# Designing a minibinder against an ArsR family regulator

The target is an ArsR family transcriptional regulator from Corynebacterium.

Target sequence: MTLCTLKRGWIPMLSRPINCYAKHSATVKVIAAIANPVRWTILHTLFIAGPQQQKRLACYLQVTESVLSRHVKILREAHLVQISIAPAGRAVSVSPNAGSIILAALPLIPSANTRLETQPRPREPWT

Starting binder sequence: SGFLGFAAFMNLSPEEQTRYQLRFIRQEGLETEENIREEYRSLMRFIRRVERKIRENPDYEKLRASLEEARRRAAYYGALLAVIEAERAAQ

Structure prediction before any mutation:
């Protein structure tokens, strides 16, 4: 948090205590977590396709496992995904309440509002 | 993309969601039918094992969260398999 630079002894109402921001920490983490093209794609893929092994998801997204792991950590800290140890390795899935969390955040994302109506049919996403 | 948005997907009925998920998985090459079956079988083995442990010894109650997660995942894979089997019966 950058302090407000309005002079005159750092007027207190413009310099909020860090504890005041903690009330909104979960909401801010959700917004920050979904405001990234890679993380949005991770969520969409997991939401639609269900649980995925990290190795397979990284391959699908064409990123390294290290890069994927960093993005997954951000999503997990926002309570949007969870990690489980599956017999075939580490798996990532959407959290049970992630849909309601995302839907509550969607009105804050202008492009999501214009794109929330169903597309007639999926097309080749790579073309 | 040409995919449904989150809100549109969430408004589908559970059966519609499962059919869309299966179509998406096939189109994107995210999962094979054999891997879906293998994961389901593995989850069901885990679920049965943990249910037995908790029944036999209350100290294993700490595994309840893992059990609930496995049940959610098993329901997901089970729903996909039901659609796959229905497709085959209709052919």
């Amino acid at each position: 948090m950058t302090l407000c630079t309005l002079k005159r002894g750092w007027i207190p109402m413009l310099s909020r205590p860090i504890n005041c921001y903690a009330k909104h920490s979960a909401t801010v983490k959700v917004i920050a977590a979904i405001a990234n093209p890679v993380r949005w794609t991770i969520l969409h893929t997991l939401f639609i396709a269900g649980p995925q092994q990290q190795k397979r998801l990284a391959c699908y997204l064409q990123v390294t496992e290290s890069v994927l792991s960093r993005h997954v950590k951000i999503l997990r800290e926002a309570h949007l995904v969870q990690i489980s140890i599956a017999p075939a390795g580490r798996a990532v899935s959407v959290s049970p309440n992630a849909g309601s969390i995302i839907l509550a955040a969607l009105p804050l994302i202008p492009s999501a509002n214009t794109r929330l109506e169903t597309q007639p049919r999926p097309r080749e996403p790579w073309t | 993309s040409g995919f449904l948005g989150f809100a549109a997907f969430m408004n589908l009925s559970p059966e519609e969601q499962t059919r869309y998920q299966l179509r998406f998985i096939r189109q994107e090459g995210l999962e094979t039918e054999e891997n879906i079956r293998e994961e389901y079988r593995s989850l069901m083995r885990f679920i049965r094992r943990v249910e037995r442990k908790i029944r036999e010894n209350p100290d294993y109650e700490k595994l309840r969260a893992s059990l609930e997660e496995a049940r959610r995942r098993a329901a997901y894979y089970g729903a996909l398999l039901a659609v796959i089997e229905a497709e085959r019966a209709a052919q």

None of these binders has been made or tested, and all structures and binding effects are computed predictions.

## Trial 1

Q: Binder A8 and F9 sit in helix 1, where A8 grazes target L116 and F9 packs against target F47 and I48. Is the A8->V, F9->Q variant predicted to out-bind the parent, meaning the best design so far?

A: No, it falls short, and the parent stays. The variant has no reliable modelled pose. Polar glutamine is probably a poor substitute for a ring on this greasy patch, although the valine may share the blame.

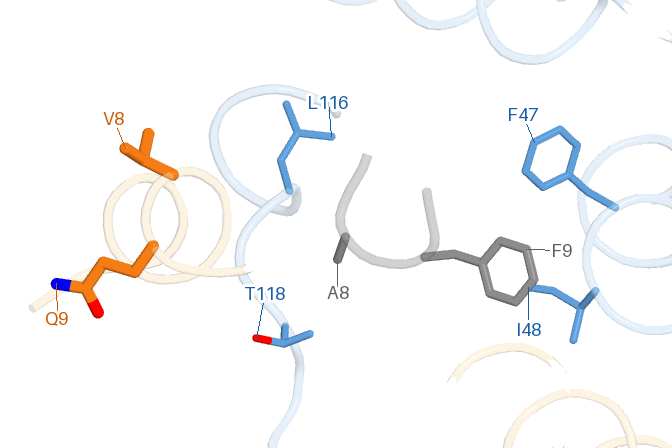
A8->V and F9->Q overlaid on the parent's pose near target F47, I48 and L116, with old side chains gray, new ones orange and target residues blue. The close-ups each come from a single predicted structure, whose polar contacts are dashed; the text counts only contacts that most of the models share.

## Trial 2

Q: Binder F3, in the N-terminal loop, rests against target H44. Is the F3->M variant predicted to be the better binder?

A: Yes, and it becomes the parent. M3 reaches target T45 and I48 as well as H44, suggesting that a flexible chain follows this helix surface better than a rigid ring. The pose also shifts, bringing binder L30 onto target Q52 and breaking the hydrogen bond from binder E28 to target Y60.

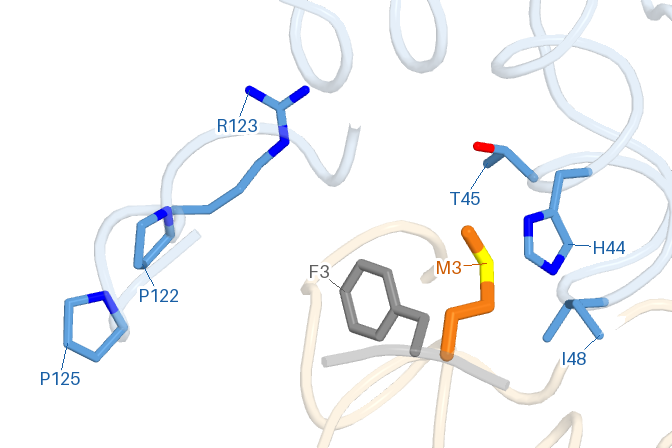
F3->M beside target H44, T45 and I48.

## Trial 3

Q: In binder helix 4, E69 skims target Q82, S84 and S93, while Y76 lies against target A49, G50 and P51 and hydrogen-bonds to the A49 backbone. With E69->I and Y76->L, would the modelled complex be more or less stable?

A: Less stable, so both are dropped. Binder I69 packs against target Q82 and L76 keeps G50 and P51, but the backbone bond disappears and the pose moves. Neither new side chain can hydrogen-bond, a likely drawback beside polar groups.

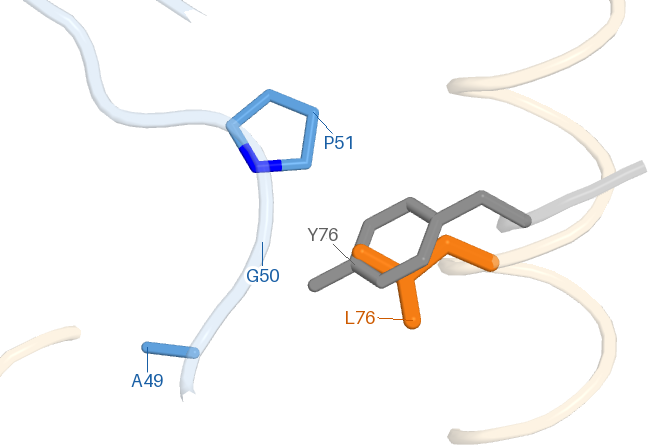
Y76->L beside target A49, G50 and P51.

## Trial 4

Q: Binder loop residue L4 hydrogen-bonds through its backbone to target H44, and L30, in the loop after helix 2, leans on target Q52 and Y60. Do L4->K and L30->Y affect predicted binding?

A: They seem to: predicted binding weakens sharply, and the parent stays. No dependable pose emerges. A backbone bond needs no particular side chain, so crowding by the tyrosine is a plausible cause, but the added charge cannot be excluded.

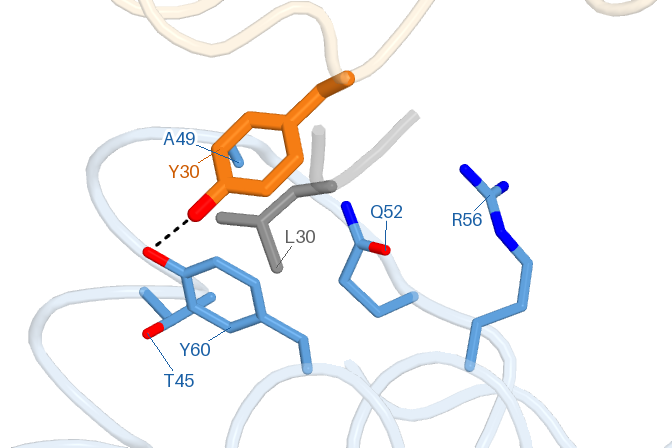
L30->Y near target Q52, R56 and Y60.

## Trial 5

Q: Binder S42, in helix 3, touches target P87, and binder E69 lies at the fringe of target Q82, S84 and S93. Are S42->L and E69->R a predicted gain, loss or wash?

A: A loss, and neither is kept. Binder L42 has no lasting target contact, R69 packs against target Q82, and binder F6 slips off target L43 and H44. The lost packing or the charge reversal could be responsible.

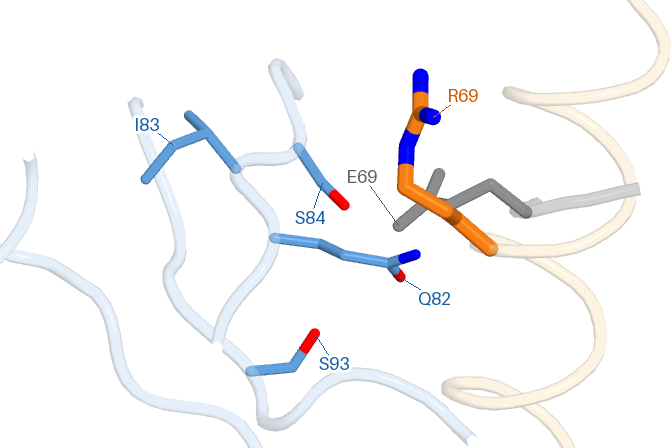
E69->R near target Q82, S84 and S93.

## Trial 6

Q: Binder M3 lies along target H44, T45 and I48. What would you expect from M3->Y?

A: Expect much weaker binding, with no trustworthy pose, so methionine stays. This mutation comes alone, and tyrosine and phenylalanine have now both fared worse than methionine. The site apparently prefers a slim, adaptable chain, and tyrosine's hydroxyl may add a further misfit.

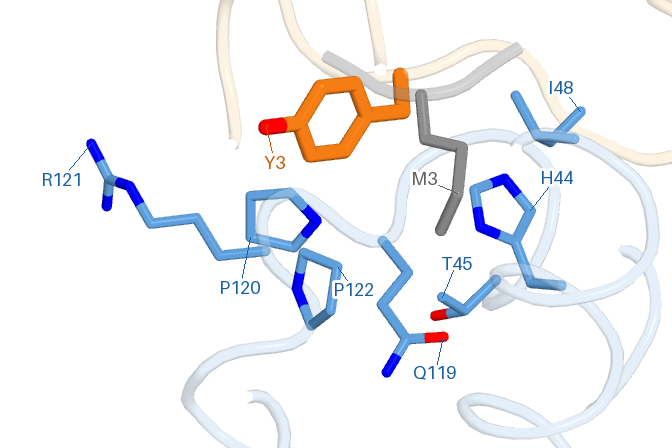
M3->Y near target H44, T45 and I48.

## Trial 7

Q: Binder G5, in the N-terminal loop, brushes target H44, and E28, in helix 2, packs against target Y60. Can the G5->V, E28->Q variant out-bind the parent in the prediction?

A: No, it falls far short and is discarded. With no reliable pose, the cause is uncertain. Branched valine may restrict the loop, or removing the negative charge at 28 may hurt.

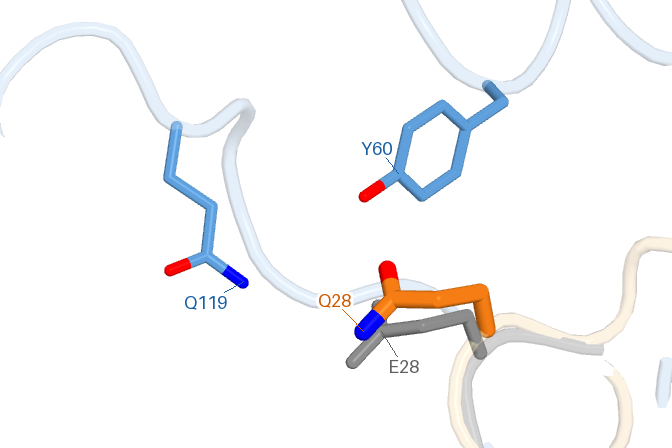
E28->Q overlaid on the parent's pose near target Y60 and Q119.

## Trial 8

Q: Binder L30 contacts target Q52 and Y60, while binder E69 only just reaches target Q82, S84 and S93. Is the L30->H, E69->K variant predicted to be the better binder?

A: No, it is predicted to be far worse, without a convincing pose, and the parent stays. Polar rings at 30 and positive charges at 69 have each failed before, but always alongside another mutation, so either could be at fault.

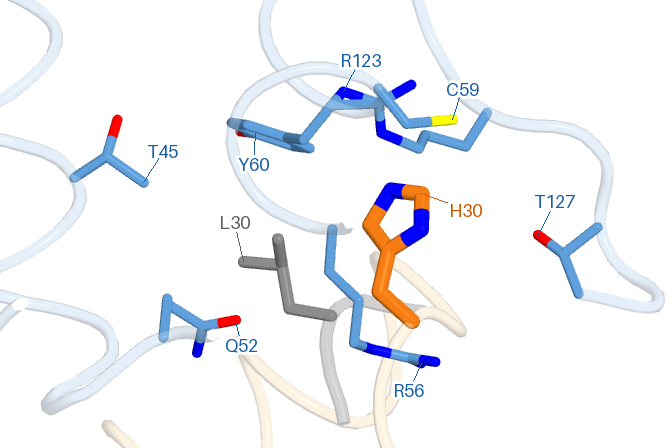
L30->H overlaid on the parent's pose near target Q52, R56 and Y60.

## Trial 9

Q: Binder F9, in helix 1, covers target F47 and I48, and F24, in helix 2, covers target I48 and A49. Would F9->W and F24->L make the modelled complex more or less stable?

A: Much less stable, and both phenylalanines stay. No pose can be assigned with confidence. All these side chains are hydrophobic, so shape probably matters: tryptophan may crowd the patch around target I48, or leucine may leave a gap.

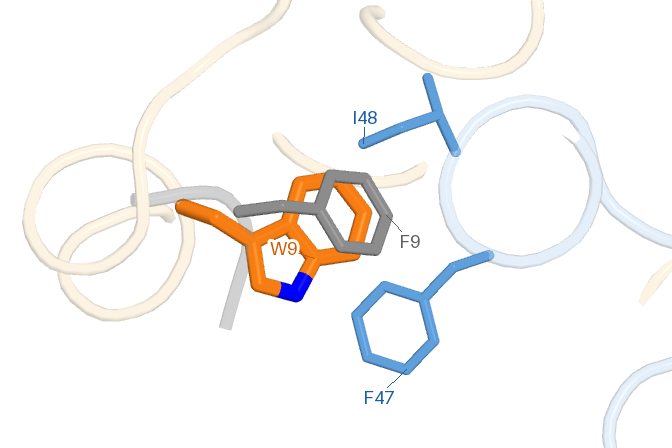
F9->W overlaid on the parent's pose beside target F47 and I48.

## Trial 10

Q: Binder L4 makes a backbone hydrogen bond to target H44, and binder E28 rests on target Y60. Do L4->V and E28->R change predicted binding?

A: They appear to: predicted binding weakens, and both are rejected. Binder R28 packs against target Y60 and gains a hydrogen bond to it. However, V4 contacts target R115 instead of H44, and binder M3 leaves target T45 and I48 for W40. The rearranged loop may cost more than the new bond returns.

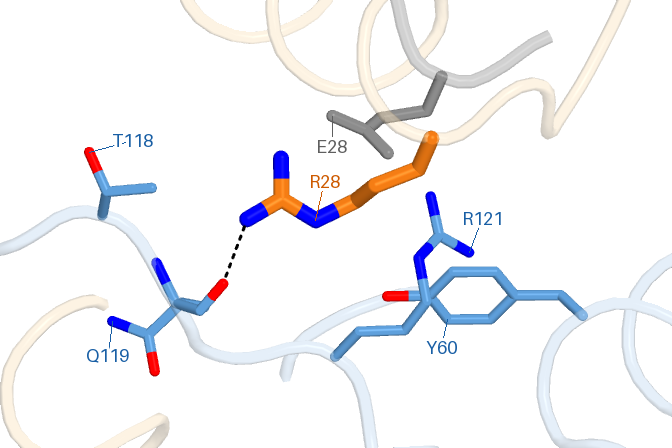
E28->R near target Y60, Q119 and R121.

## Trial 11

Q: Binder F6, in helix 1, nestles among target W40, L43, H44, F47 and I102. Binder Q21, in helix 2, grazes target F47, I48 and G50. Are F6->W and Q21->F a predicted gain, loss or wash?

A: A large loss, with no credible pose, so the parent stays. Both mutations add bulk near target F47, where there may be too little room for it.

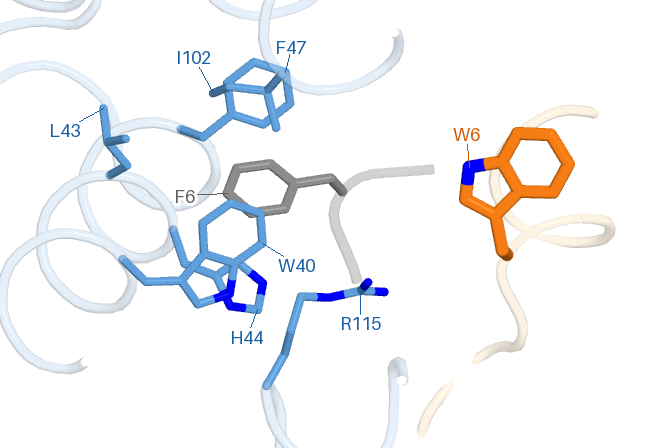
F6->W overlaid on the parent's pose among target W40, L43, H44, F47 and I102.

## Trial 12

Q: Binder F6 occupies that same site, and E31, in the loop after helix 2, forms a salt bridge with target R56. What would you expect from F6->I and E31->M?

A: Expect stronger binding, and this variant becomes the parent. Binder I6 keeps only target W40, H44 and F47, while M31 trades the salt bridge for packing against R56. Elsewhere, binder M10 gains target G99 and binder E28 regains its bond to target Y60, though binder M3 loses target T45 and I48. A smaller residue at 6 may let helix 1 settle, but the credit cannot be divided between the mutations.

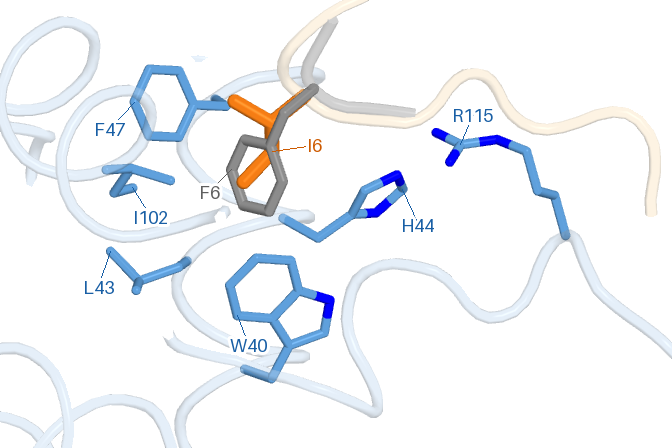
F6->I among target W40, H44, F47 and I102.

## Trial 13

Q: Binder E28 packs against and hydrogen-bonds to target Y60. Binder E39, in helix 3, does the same with target Q53 and forms a salt bridge with target R56. Is the E28->F, E39->L variant predicted to out-bind the parent?

A: No, it falls well short and is discarded. Binder F28 packs against target Y60 and P122, but L39 hardly reaches Q53, and binder L30 and M31 both lose target R56. The added packing apparently cannot replace this polar network.

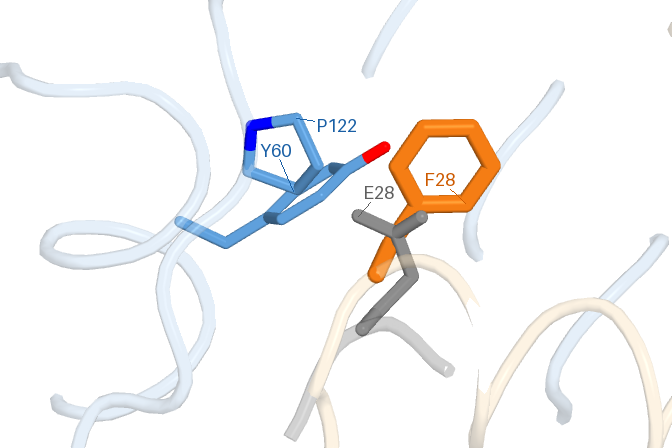
E28->F beside target Y60 and P122.

## Trial 14

Q: Binder N11, in helix 1, has no consistent target contact, and binder Y76 now simply packs against target G50 and P51. Is the N11->A, Y76->H variant predicted to be the better binder?

A: Yes, and both are carried forward. Binder H76 keeps that packing and restores a hydrogen bond to the target A49 backbone, which leucine could not offer. A11 stays clear of the target but may help by favoring helix formation, so histidine cannot claim sole credit.

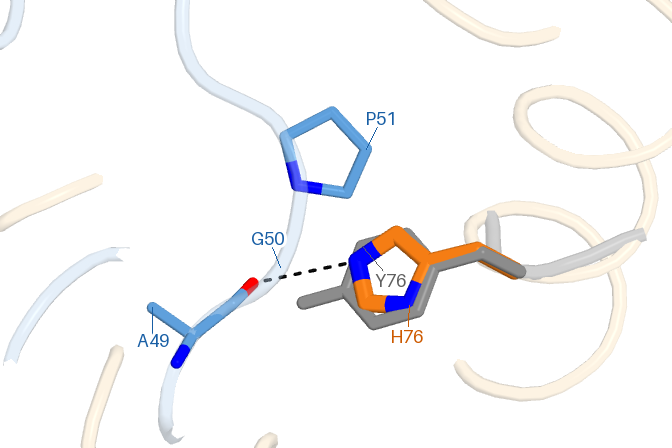
Y76->H beside target A49, G50 and P51, with the old binder overlaid on the new pose.

## Trial 15

Q: Binder L43, in helix 3, makes no persistent contact with the target. With L43->Y, would the modelled complex be more or less stable?

A: About equally stable, so the parent stays. Binder Y43 reaches target A86 and P87, while binder E69 loses a hydrogen bond to target S93. The changes may cancel, or packing at this edge may count for little.

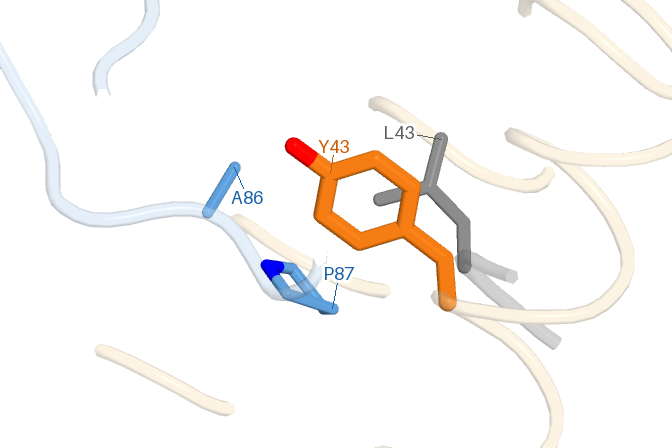
L43->Y beside target A86 and P87.

## Trial 16

Q: In binder helix 4, E69 now hydrogen-bonds to target Q82 and S93, and Y77 to the backbone of target P51. Do E69->L and Y77->L affect predicted binding?

A: They seem to: predicted binding weakens greatly, and neither is kept. Binder L69 only packs against target Q82 and S84, and L77 loses steady contact. The pose shifts, and binder H76 comes off target P51. Those hydrogen bonds probably help hold helix 4 in place.

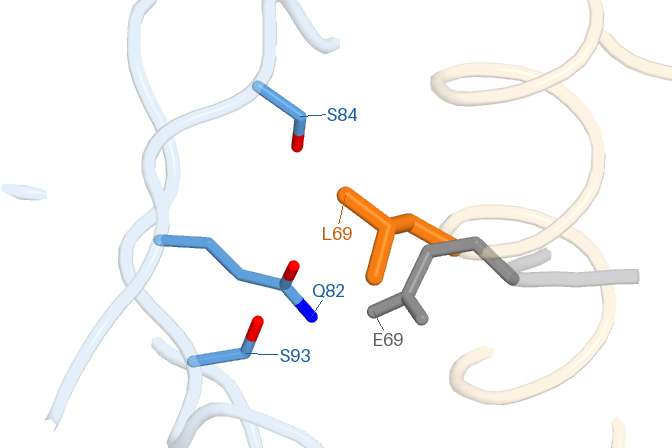
E69->L beside target Q82, S84 and S93.

## Trial 17

Q: Binder I25, in helix 2, touches target A49, and binder E69 hydrogen-bonds to target Q82 and S93. Are I25->V and E69->D a predicted gain, loss or wash?

A: A gain, making this the parent. Binder V25 still touches target A49, D69 bonds to target Q82 and S84, and binder Q21 moves its hydrogen bond from the backbone of target I48 to that of F47. Unlike the other replacements at 69, aspartate keeps the carboxylate, which likely suits these polar strand residues. The smaller valine may also contribute.

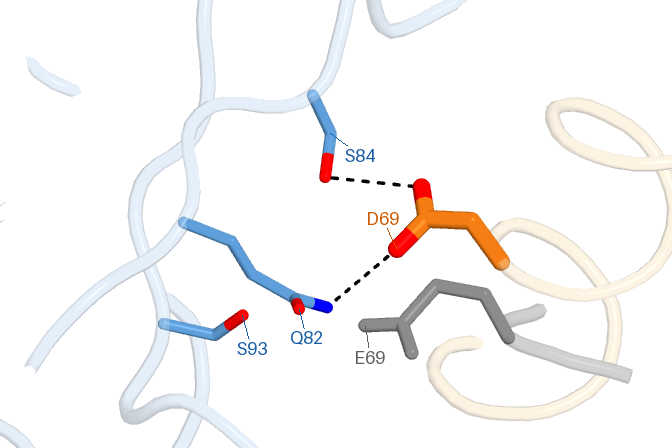
E69->D beside target Q82, S84 and S93.

## Trial 18

Q: Binder G5 brushes target H44, and binder L43 now packs against target P87. What would you expect from G5->S and L43->Y?

A: Expect roughly unchanged binding, so the parent stays. Binder S5 still only brushes target H44, and Y43 skims target S84, A86 and A91. Binder D69 loses its hydrogen bonds, but binder R72 and R73 form new ones to target Q82 and S93, respectively, which may compensate.

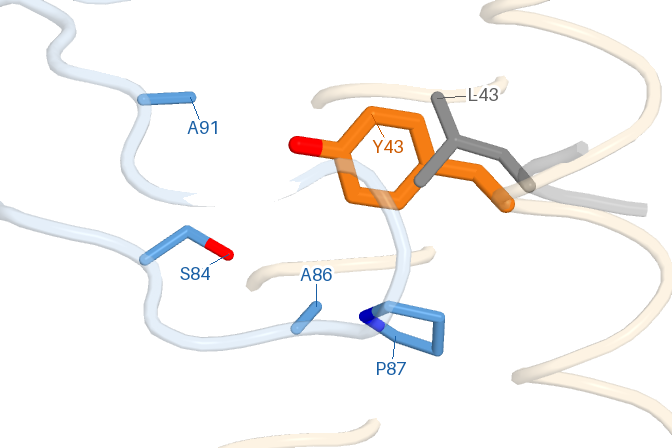
L43->Y near target S84, A86, P87 and A91.

## The final design

The best design comes from trial 17 and carries F3->M, F6->I, N11->A, I25->V, E31->M, E69->D and Y76->H. It is predicted to bind far better than the starting binder, with a confidently modelled interface.

Final binder sequence: SGMLGIAAFMALSPEEQTRYQLRFVRQEGLMTEENIREEYRSLMRFIRRVERKIRENPDYEKLRASLEDARRRAAHYGALLAVIEAERAAQ

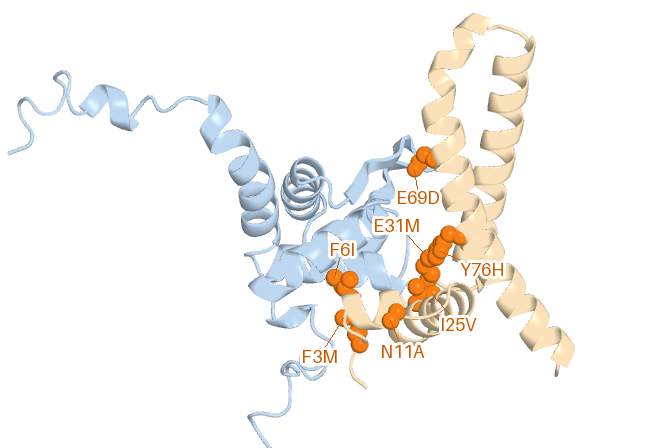
The final complex, with the target pale blue, the binder pale orange and side chains that differ from the start as orange spheres.

## What this target wants

The predictions favor well-fitted hydrophobic side chains against target W40, H44, F47, I48 and A49: flexible methionine at binder 3, isoleucine at 6, phenylalanine at 9 and 24, and valine at 25, supported by M10 and Y20. Larger rings at 3, 6, 9 or 21 are best avoided.

Around target Q52, Q53, R56 and Y60, they favor glutamates at binder 28 and 39 for polar bonds, with leucine at 30 and methionine at 31 for packing. Variants with a polar ring at 30, or any tested replacement at 28, fare worse.

Along binder helix 4, they favor an acid at 69, facing target Q82 and S84, and hydrogen-bonding rings at 76 and 77, near target P51. Aliphatic replacements at these positions, and positive charge at 69, appear only in poorer variants, while tyrosine at binder 43 brings no predicted benefit. Only positions 3 and 43 are tested in isolation, so the other preferences remain inferences from paired mutations and modelled contacts.